# Side-chain substitutions in a minibinder against a Macrococcus N-acetyltransferase family protein

Target, an N-acetyltransferase family protein from Macrococcus: MNIRPGELKDLSAITAIYNQGIEDGIATLEVRGKSEEEVRIWLFDRSERYSVLVIEEEGVIAGWTALQPYRYRAAYEGVAELSIYIDRNQRGKGIGRKLLNALEKSAQLNNFHKLMLMVLEINESAHQLYLKCGFRDIGIFENHGYQHGQYYNVRIMEKLI

Starting binder: RVRYFEVKRERIGNLEFIIVTRQDEDGAVSIKVIIYEVDSDSAYLFRVDEEGRLHFIDEFYKSDIDFTLRVLR

Backbone model:
């Protein structure tokens, strides 16, 4: 498996994997999927300081990860939010750890000093991944995300890098 | 890669518009606009679709416009 910067040629695969996460109800607080144009603007229509990485095997994208600004605020310039999306048929293969390790190195090179994330509390496998990668629990927002007709708890985690 | 990145500023009455045009190396073009009242502390970021419609992205402080422009590059 090979990790590299995401490119516009990867857009269809990135979008499909993102929308799997919406369909599966585990990935985000979003309730509807994104079009390829929405993903292009979201991930590629901005500074490359906010890395997009893909992991591929023989030309097939198995997962991706990205940084986003924590906020549009200069005081938080050194903080990035991250997310990771793994193709449903490629989960449980250590891909998340490989992507997260590469993203952290990219973030350090781009002068970020902290990564943070939000994850549904019910997503125990993601929680364990982040703990193993050195993230610490900050807290839980109770009944914070709404999807599929109910509220979900949202866990906040961070890592100084 | 960014092939072209242009920032134009226009003022109409009490409103200022910062129009951001970005072209990547494959030739794809996007337009975003930051709109704010001169007397307000808030600024608003939108993307502009092919039909010229505005889609709200976020609200931020006017003092953070330069940082925001760096993010959009």
């Amino acid at each position: 498996m090979n990790i590299r910067p995401g490119e516009l040629k990867d857009l269809s695969a990135i979008t499909a994997i993102y929308n799997q996460g919406i369909e599966d109800g585990i990935a985000t607080l979003e309730v509807r999927g994104k079009s390829e144009e929405e993903v292009r603007i979201w991930l590629f229509d901005r500074s490359e300081r906010y890395s997009v990485l893909v992991i591929e095997e023989e030309g097939v994208i198995a997962g991706w990860t990205a940084l986003q600004p924590y906020r549009y605020r200069a005081a938080y310039e050194g903080v990035a939010e991250l997310s990771i999306y793994i193709d449903r048929n490629q989960r449980g293969k250590g891909i998340g750890r490989k992507l997260l390790n590469a993203l952290e190195k990219s973030a350090q090179l781009n002068n970020f000093h902290k990564l943070m994330l939000m994850v549904l509390e019910i997503n125990e496998s993601a929680h364990q991944l982040y703990l193993k990668c050195g993230f610490r629990d900050i807290g839980i927002f109770e009944n914070h995300g709404y999807q599929h007709g109910q509220y979900y708890n949202v866990r906040i985690m961070e890592k100084l890098i | 890669r960014v092939r072209y990145f242009e920032v134009k500023r226009e003022r109409i009455g009490n409103l200022e518009f910062i129009i951001v045009t970005r072209q990547d190396e494959d030739g794809a073009v996007s337009i975003k606009v930051i709109i704010y009242e001169v007397d307000s502390d808030s600024a608003y970021l939108f993307r502009v679709d092919e039909e010229g419609r505005l889609h709200f992205i976020d609200e931020f402080y006017k003092s953070d416009i330069d940082f925001t422009l760096r993010v959009l590059r």

Every complex described here was modeled, so the structures and binding outcomes are predictions rather than measurements.

## Step 1: R47→W/F67→Y

R47→W/F67→Y gave a binder predicted to be better than the starting design, and it became the current lead. On the binder's fourth strand, R47 had rested against target I41, whereas the broad tryptophan ring also reached E37 and E38. In the binder's helix, Y67 kept phenylalanine's packing against target Y72, R73, A74 and E77, and added a hydrogen bond to Y50. Either substitution could have helped.

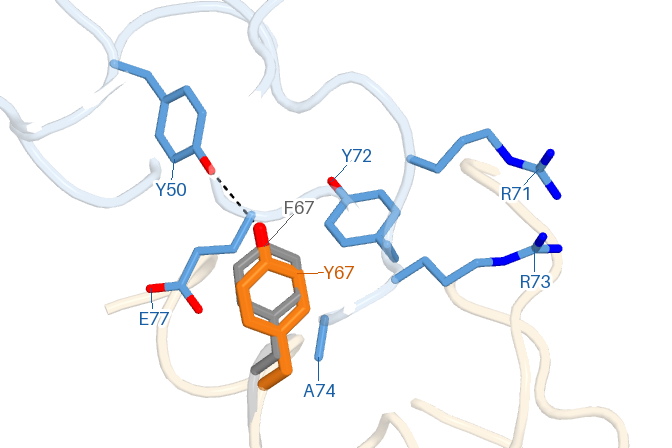
Binder F67→Y, with the old side chain gray, the new one orange, and target residues including Y50, Y72 and E77 blue. Dashes in these pictures mark polar contacts in a single prediction; some don't hold up in repeat predictions, and the text doesn't count them.

## Step 2: D64→S/V71→R

For D64→S/V71→R, the model expected binding to fall sharply, and it could not place the binder reliably. In the lead's helix, D64 had hydrogen-bonded to the backbone of target A74, while V71 nestled against target Y50, P69 and Y72. A long, charged arginine probably suited that ring-lined site poorly.

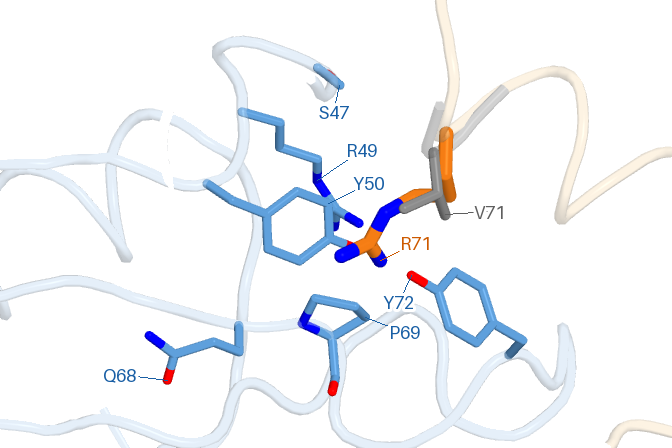
Binder V71→R, overlaid on the earlier pose, with target S47, Y50, P69 and Y72.

## Step 3: E59→Q/Y67→R

E59→Q/Y67→R produced much weaker predicted binding, with no dependable pose. Binder E59, on the fifth strand, had only grazed target R71. The likelier cause was replacing the well-packed ring at binder position 67 with a positive charge beside target R73.

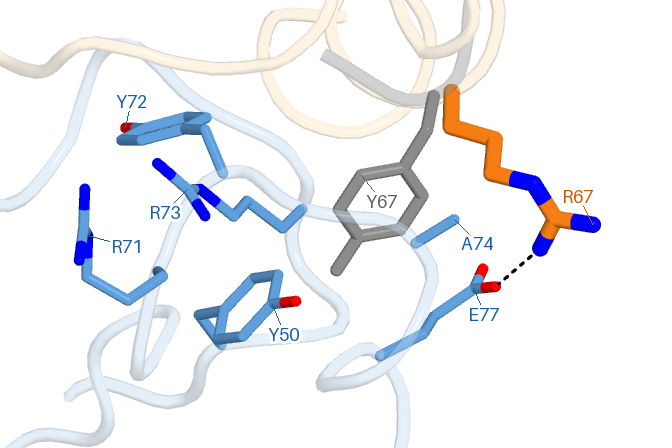
Binder Y67→R among target Y50, Y72, R73, A74 and E77.

## Step 4: Y67→A/R73→A

With Y67→A/R73→A, the binder was predicted to be poorer than the current lead. A67 touched only target A74, giving up the hydrogen bond and most of the packing. The binder's terminal residue 73 only skimmed the target either way, which pointed to the missing ring as the cause.

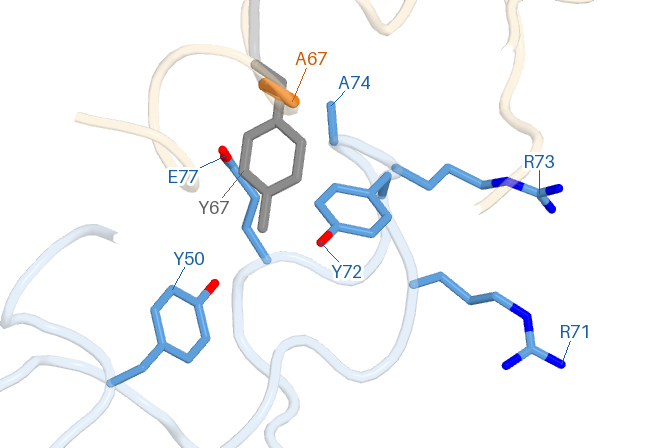
Binder Y67→A beside target Y50, Y72, R73 and A74.

## Step 5: A28→S/F60→L

For A28→S/F60→L, the model expected binding to rise, and this became the current lead. On the binder's third strand, S28 settled against target R40, which alanine had only brushed. L60, on the fifth strand, largely gave up phenylalanine's contact with target Y72, but nearby binder I57 now packed there and binder D58 formed a salt bridge with target R71. The smaller residue may have let that strand sit closer.

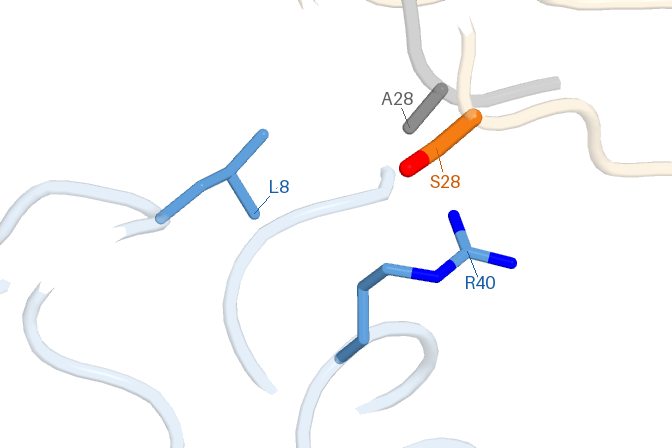
Binder A28→S with target L8 and R40.

## Step 6: D58→E/Y67→F/V71→A

D58→E/Y67→F/V71→A led to far weaker predicted binding. Binder E58 preserved aspartate's contacts, but F67 lacked the hydrogen bond to target Y50, and A71 no longer reached target P69. Binder S28 and V29 also lost hold of target R40. New polar contacts elsewhere apparently did not compensate for the trimmed helix face.

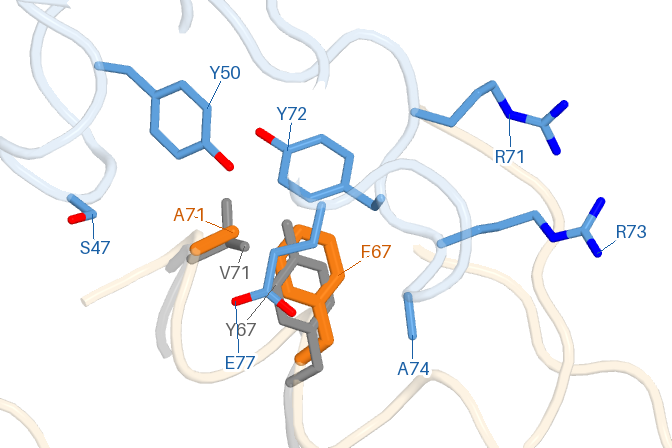
Binder Y67→F/V71→A facing target S47, Y50, Y72 and R73.

## Step 7: E6→T/L60→M/D66→P

E6→T/L60→M/D66→P made a binder predicted to be much poorer than the current lead. M60 packed against target Y72, but binder D64 lost a salt bridge to target R73. Binder positions 6 and 66 made no lasting target contact before or after. Proline lacks a backbone NH, however, and may have distorted the helix carrying D64 and Y67.

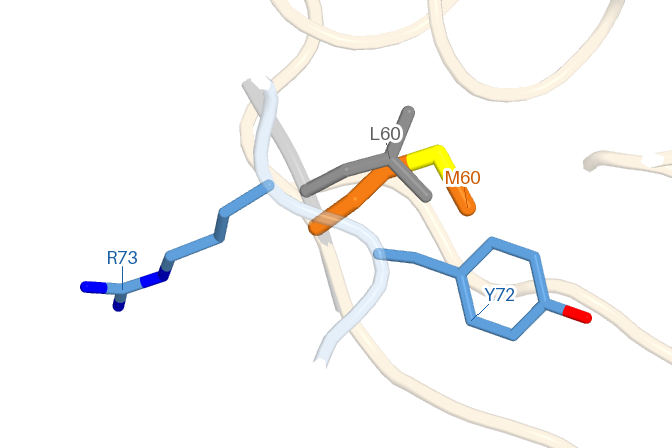
Binder L60→M next to target Y72 and R73.

## Step 8: R1→I/R70→T

For R1→I/R70→T, the model expected binding to hold, and the lead was kept. Isoleucine at the binder's N-terminus gave up arginine's contacts with target F44 and its salt bridge to E48. Binder position 70 remained at the fringe of target S47. Those terminal contacts therefore seemed dispensable.

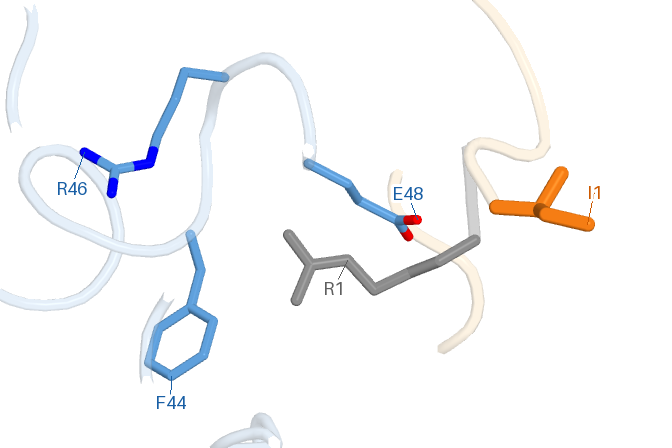
Binder R1→I near target F44, R46 and E48.

## Step 9: K32→H/E50→S/L60→Q

K32→H/E50→S/L60→Q produced much weaker predicted binding, and no reliable complex emerged. On the binder's third strand, K32 had formed a salt bridge and a hydrogen bond with target D45. Binder E50 had lain in a loop near the like-charged target E37, and L60 had hardly met the target. These contacts could not single out a cause.

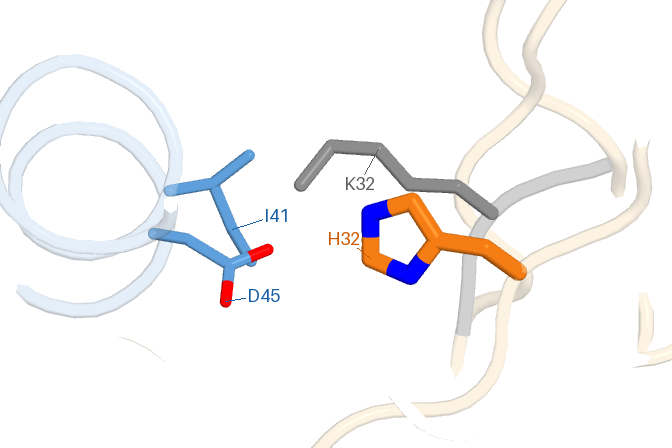
Binder K32→H, superimposed on the earlier pose, with target I41 and D45.

## Step 10: D58→H/L72→D

With D58→H/L72→D, the binder was predicted to be far poorer. H58 still touched target Y72, but lost the hydrogen bond to its backbone and the salt bridge to target R71. At the end of the binder's helix, D72 abandoned leucine's packing on target Y72 and lay near the acidic target D45. Both changes plausibly hurt.

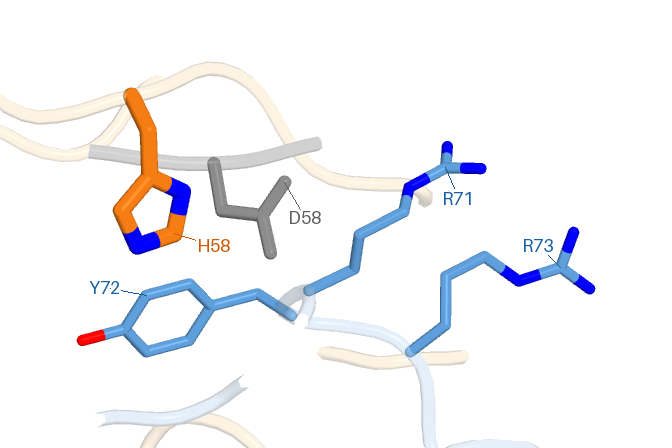
Binder D58→H with target R71, Y72 and R73.

## Step 11: Y67→D/V71→A

For Y67→D/V71→A, the model expected binding to drop steeply and found no convincing pose. The pair stripped away much of the binder's nonpolar surface facing target Y50 and Y72. It also put a carboxylate where the ring had met target E77, probably adding repulsion.

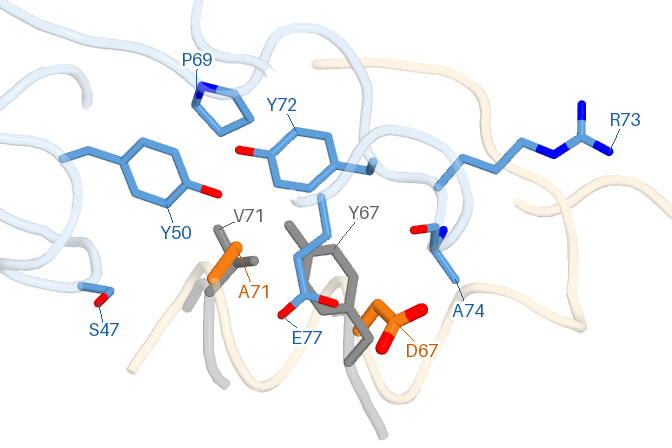
Binder Y67→D/V71→A opposite target Y50, P69, Y72 and E77.

## Step 12: K32→H/S42→K/L60→I

K32→H/S42→K/L60→I left predicted binding essentially unaltered, and the lead stayed. Binder H32 lost lysine's bonds to target D45, I60 packed against target Y72 and R73, and position 42 remained out of steady contact. Histidine at 32 was thus tolerable here, suggesting that it did not by itself explain step 9.

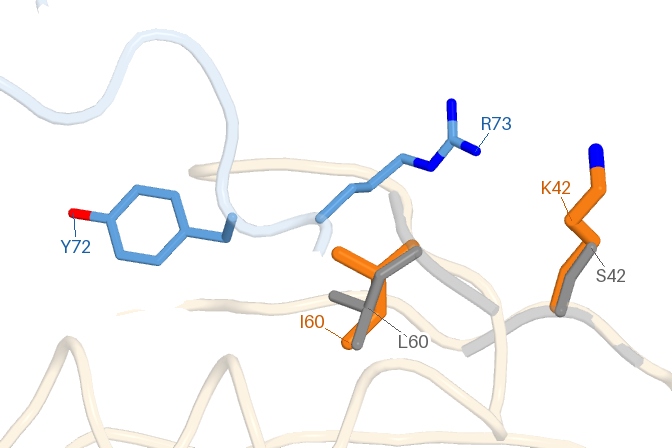
Binder S42→K/L60→I, with target Y72 and R73.

## Step 13: S30→D/R73→M

S30→D/R73→M gave a binder predicted to be much poorer than the current lead. On the binder's third strand, S30 had hydrogen-bonded to target D45. Aspartate gained a salt bridge to target R40 but set its negative charge beside D45, probably the larger effect. Binder residue 73 stayed peripheral.

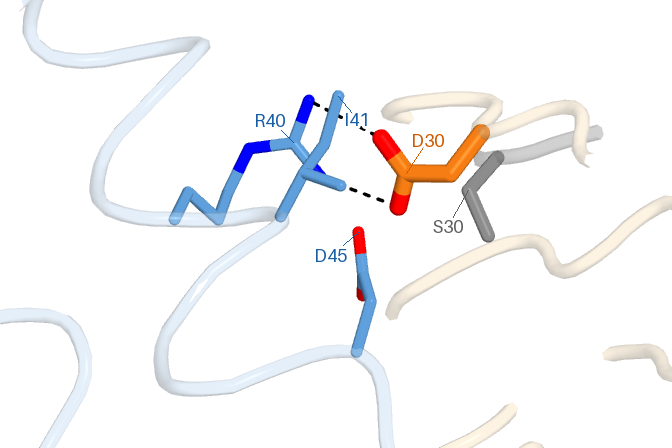
Binder S30→D among target R40, I41 and D45.

## Step 14: D24→N/I57→L/E59→D

For D24→N/I57→L/E59→D, the model expected binding to rise, making this the current lead. On the binder's second strand, neutral N24 kept its packing on target L8 and added a hydrogen bond to target D45. Binder D59 formed salt bridges with target R71 and R73, where glutamate had offered a backbone hydrogen bond to R71. Better charge matching presumably outweighed L57's looser contact with target Y72 and the loss of salt bridges from binder K32 and D64.

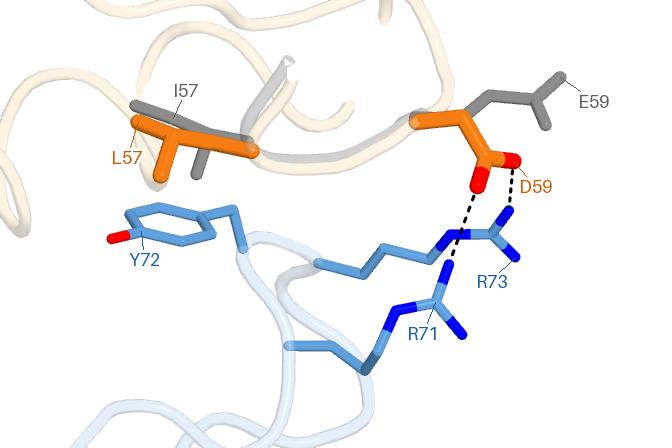
Binder I57→L/E59→D alongside target R71, Y72 and R73.

## Step 15: L45→Y/D64→E

L45→Y/D64→E resulted in far weaker predicted binding. On the binder's fourth strand, Y45 packed against target Y72 as leucine had. Binder E64 gained a salt bridge to target R73 but lost the hydrogen bond to the A74 backbone. Packing on target L8, E37 and R71 also slipped, so the larger side chains may have displaced the binder.

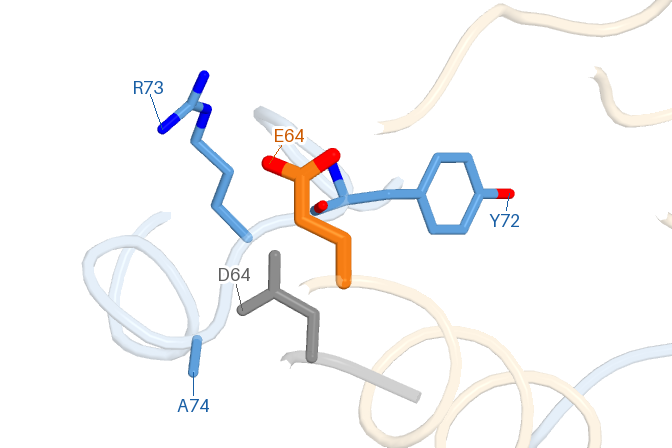
Binder D64→E beside target Y72, R73 and A74.

## Step 16: E50→R/L60→W/V71→F

With E50→R/L60→W/V71→F, the binder was predicted to be far poorer and could not be positioned with confidence. Binder R50 might have complemented target E37, but the other substitutions added bulky rings near target Y72. Crowding was a plausible cause, especially where valine had fitted against target Y50 and P69.

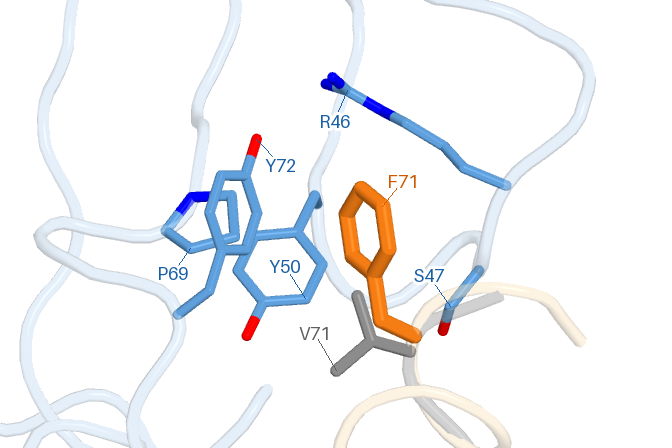
Binder V71→F in the context of target S47, Y50, P69 and Y72.

## What this target wants from a binder

The best design came from step 14 and carried D24→N/A28→S/R47→W/I57→L/E59→D/F60→L/F67→Y. It was predicted to bind far better than the start, with a confidently modeled interface.

Final binder: RVRYFEVKRERIGNLEFIIVTRQNEDGSVSIKVIIYEVDSDSAYLFWVDEEGRLHFLDDLYKSDIDYTLRVLR

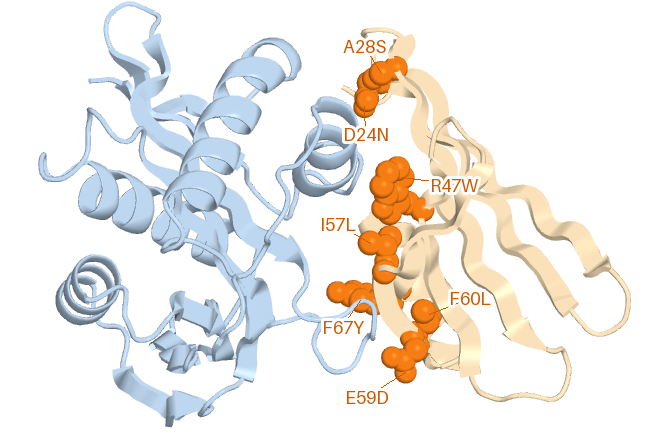
The final complex, with the target pale blue, the binder pale orange, and side chains that differ from the start as orange spheres.

The predictions favored a close fit around target Y50 and Y72, with tyrosine at binder position 67, valine at 71, and leucines at 45 and 72. Beside these, they favored aspartates at binder positions 58 and 59 to pair with target R71 and R73, and at 64 to reach the A74 backbone.

Around target D45, the favored binder residues were positive or neutral hydrogen-bond donors: R22, N24 and S30. Binder W47 covered target E38 and I41, and S28 met target R40. Binder R1 and K32 appeared replaceable, and position 60 accommodated leucine or isoleucine.

The predictions disfavored designs with a small or charged residue at binder position 67, a smaller or larger one at 71, an acid at 30 or 72, or proline within the helix. Because substitutions always came in groups, these individual preferences remain inferences.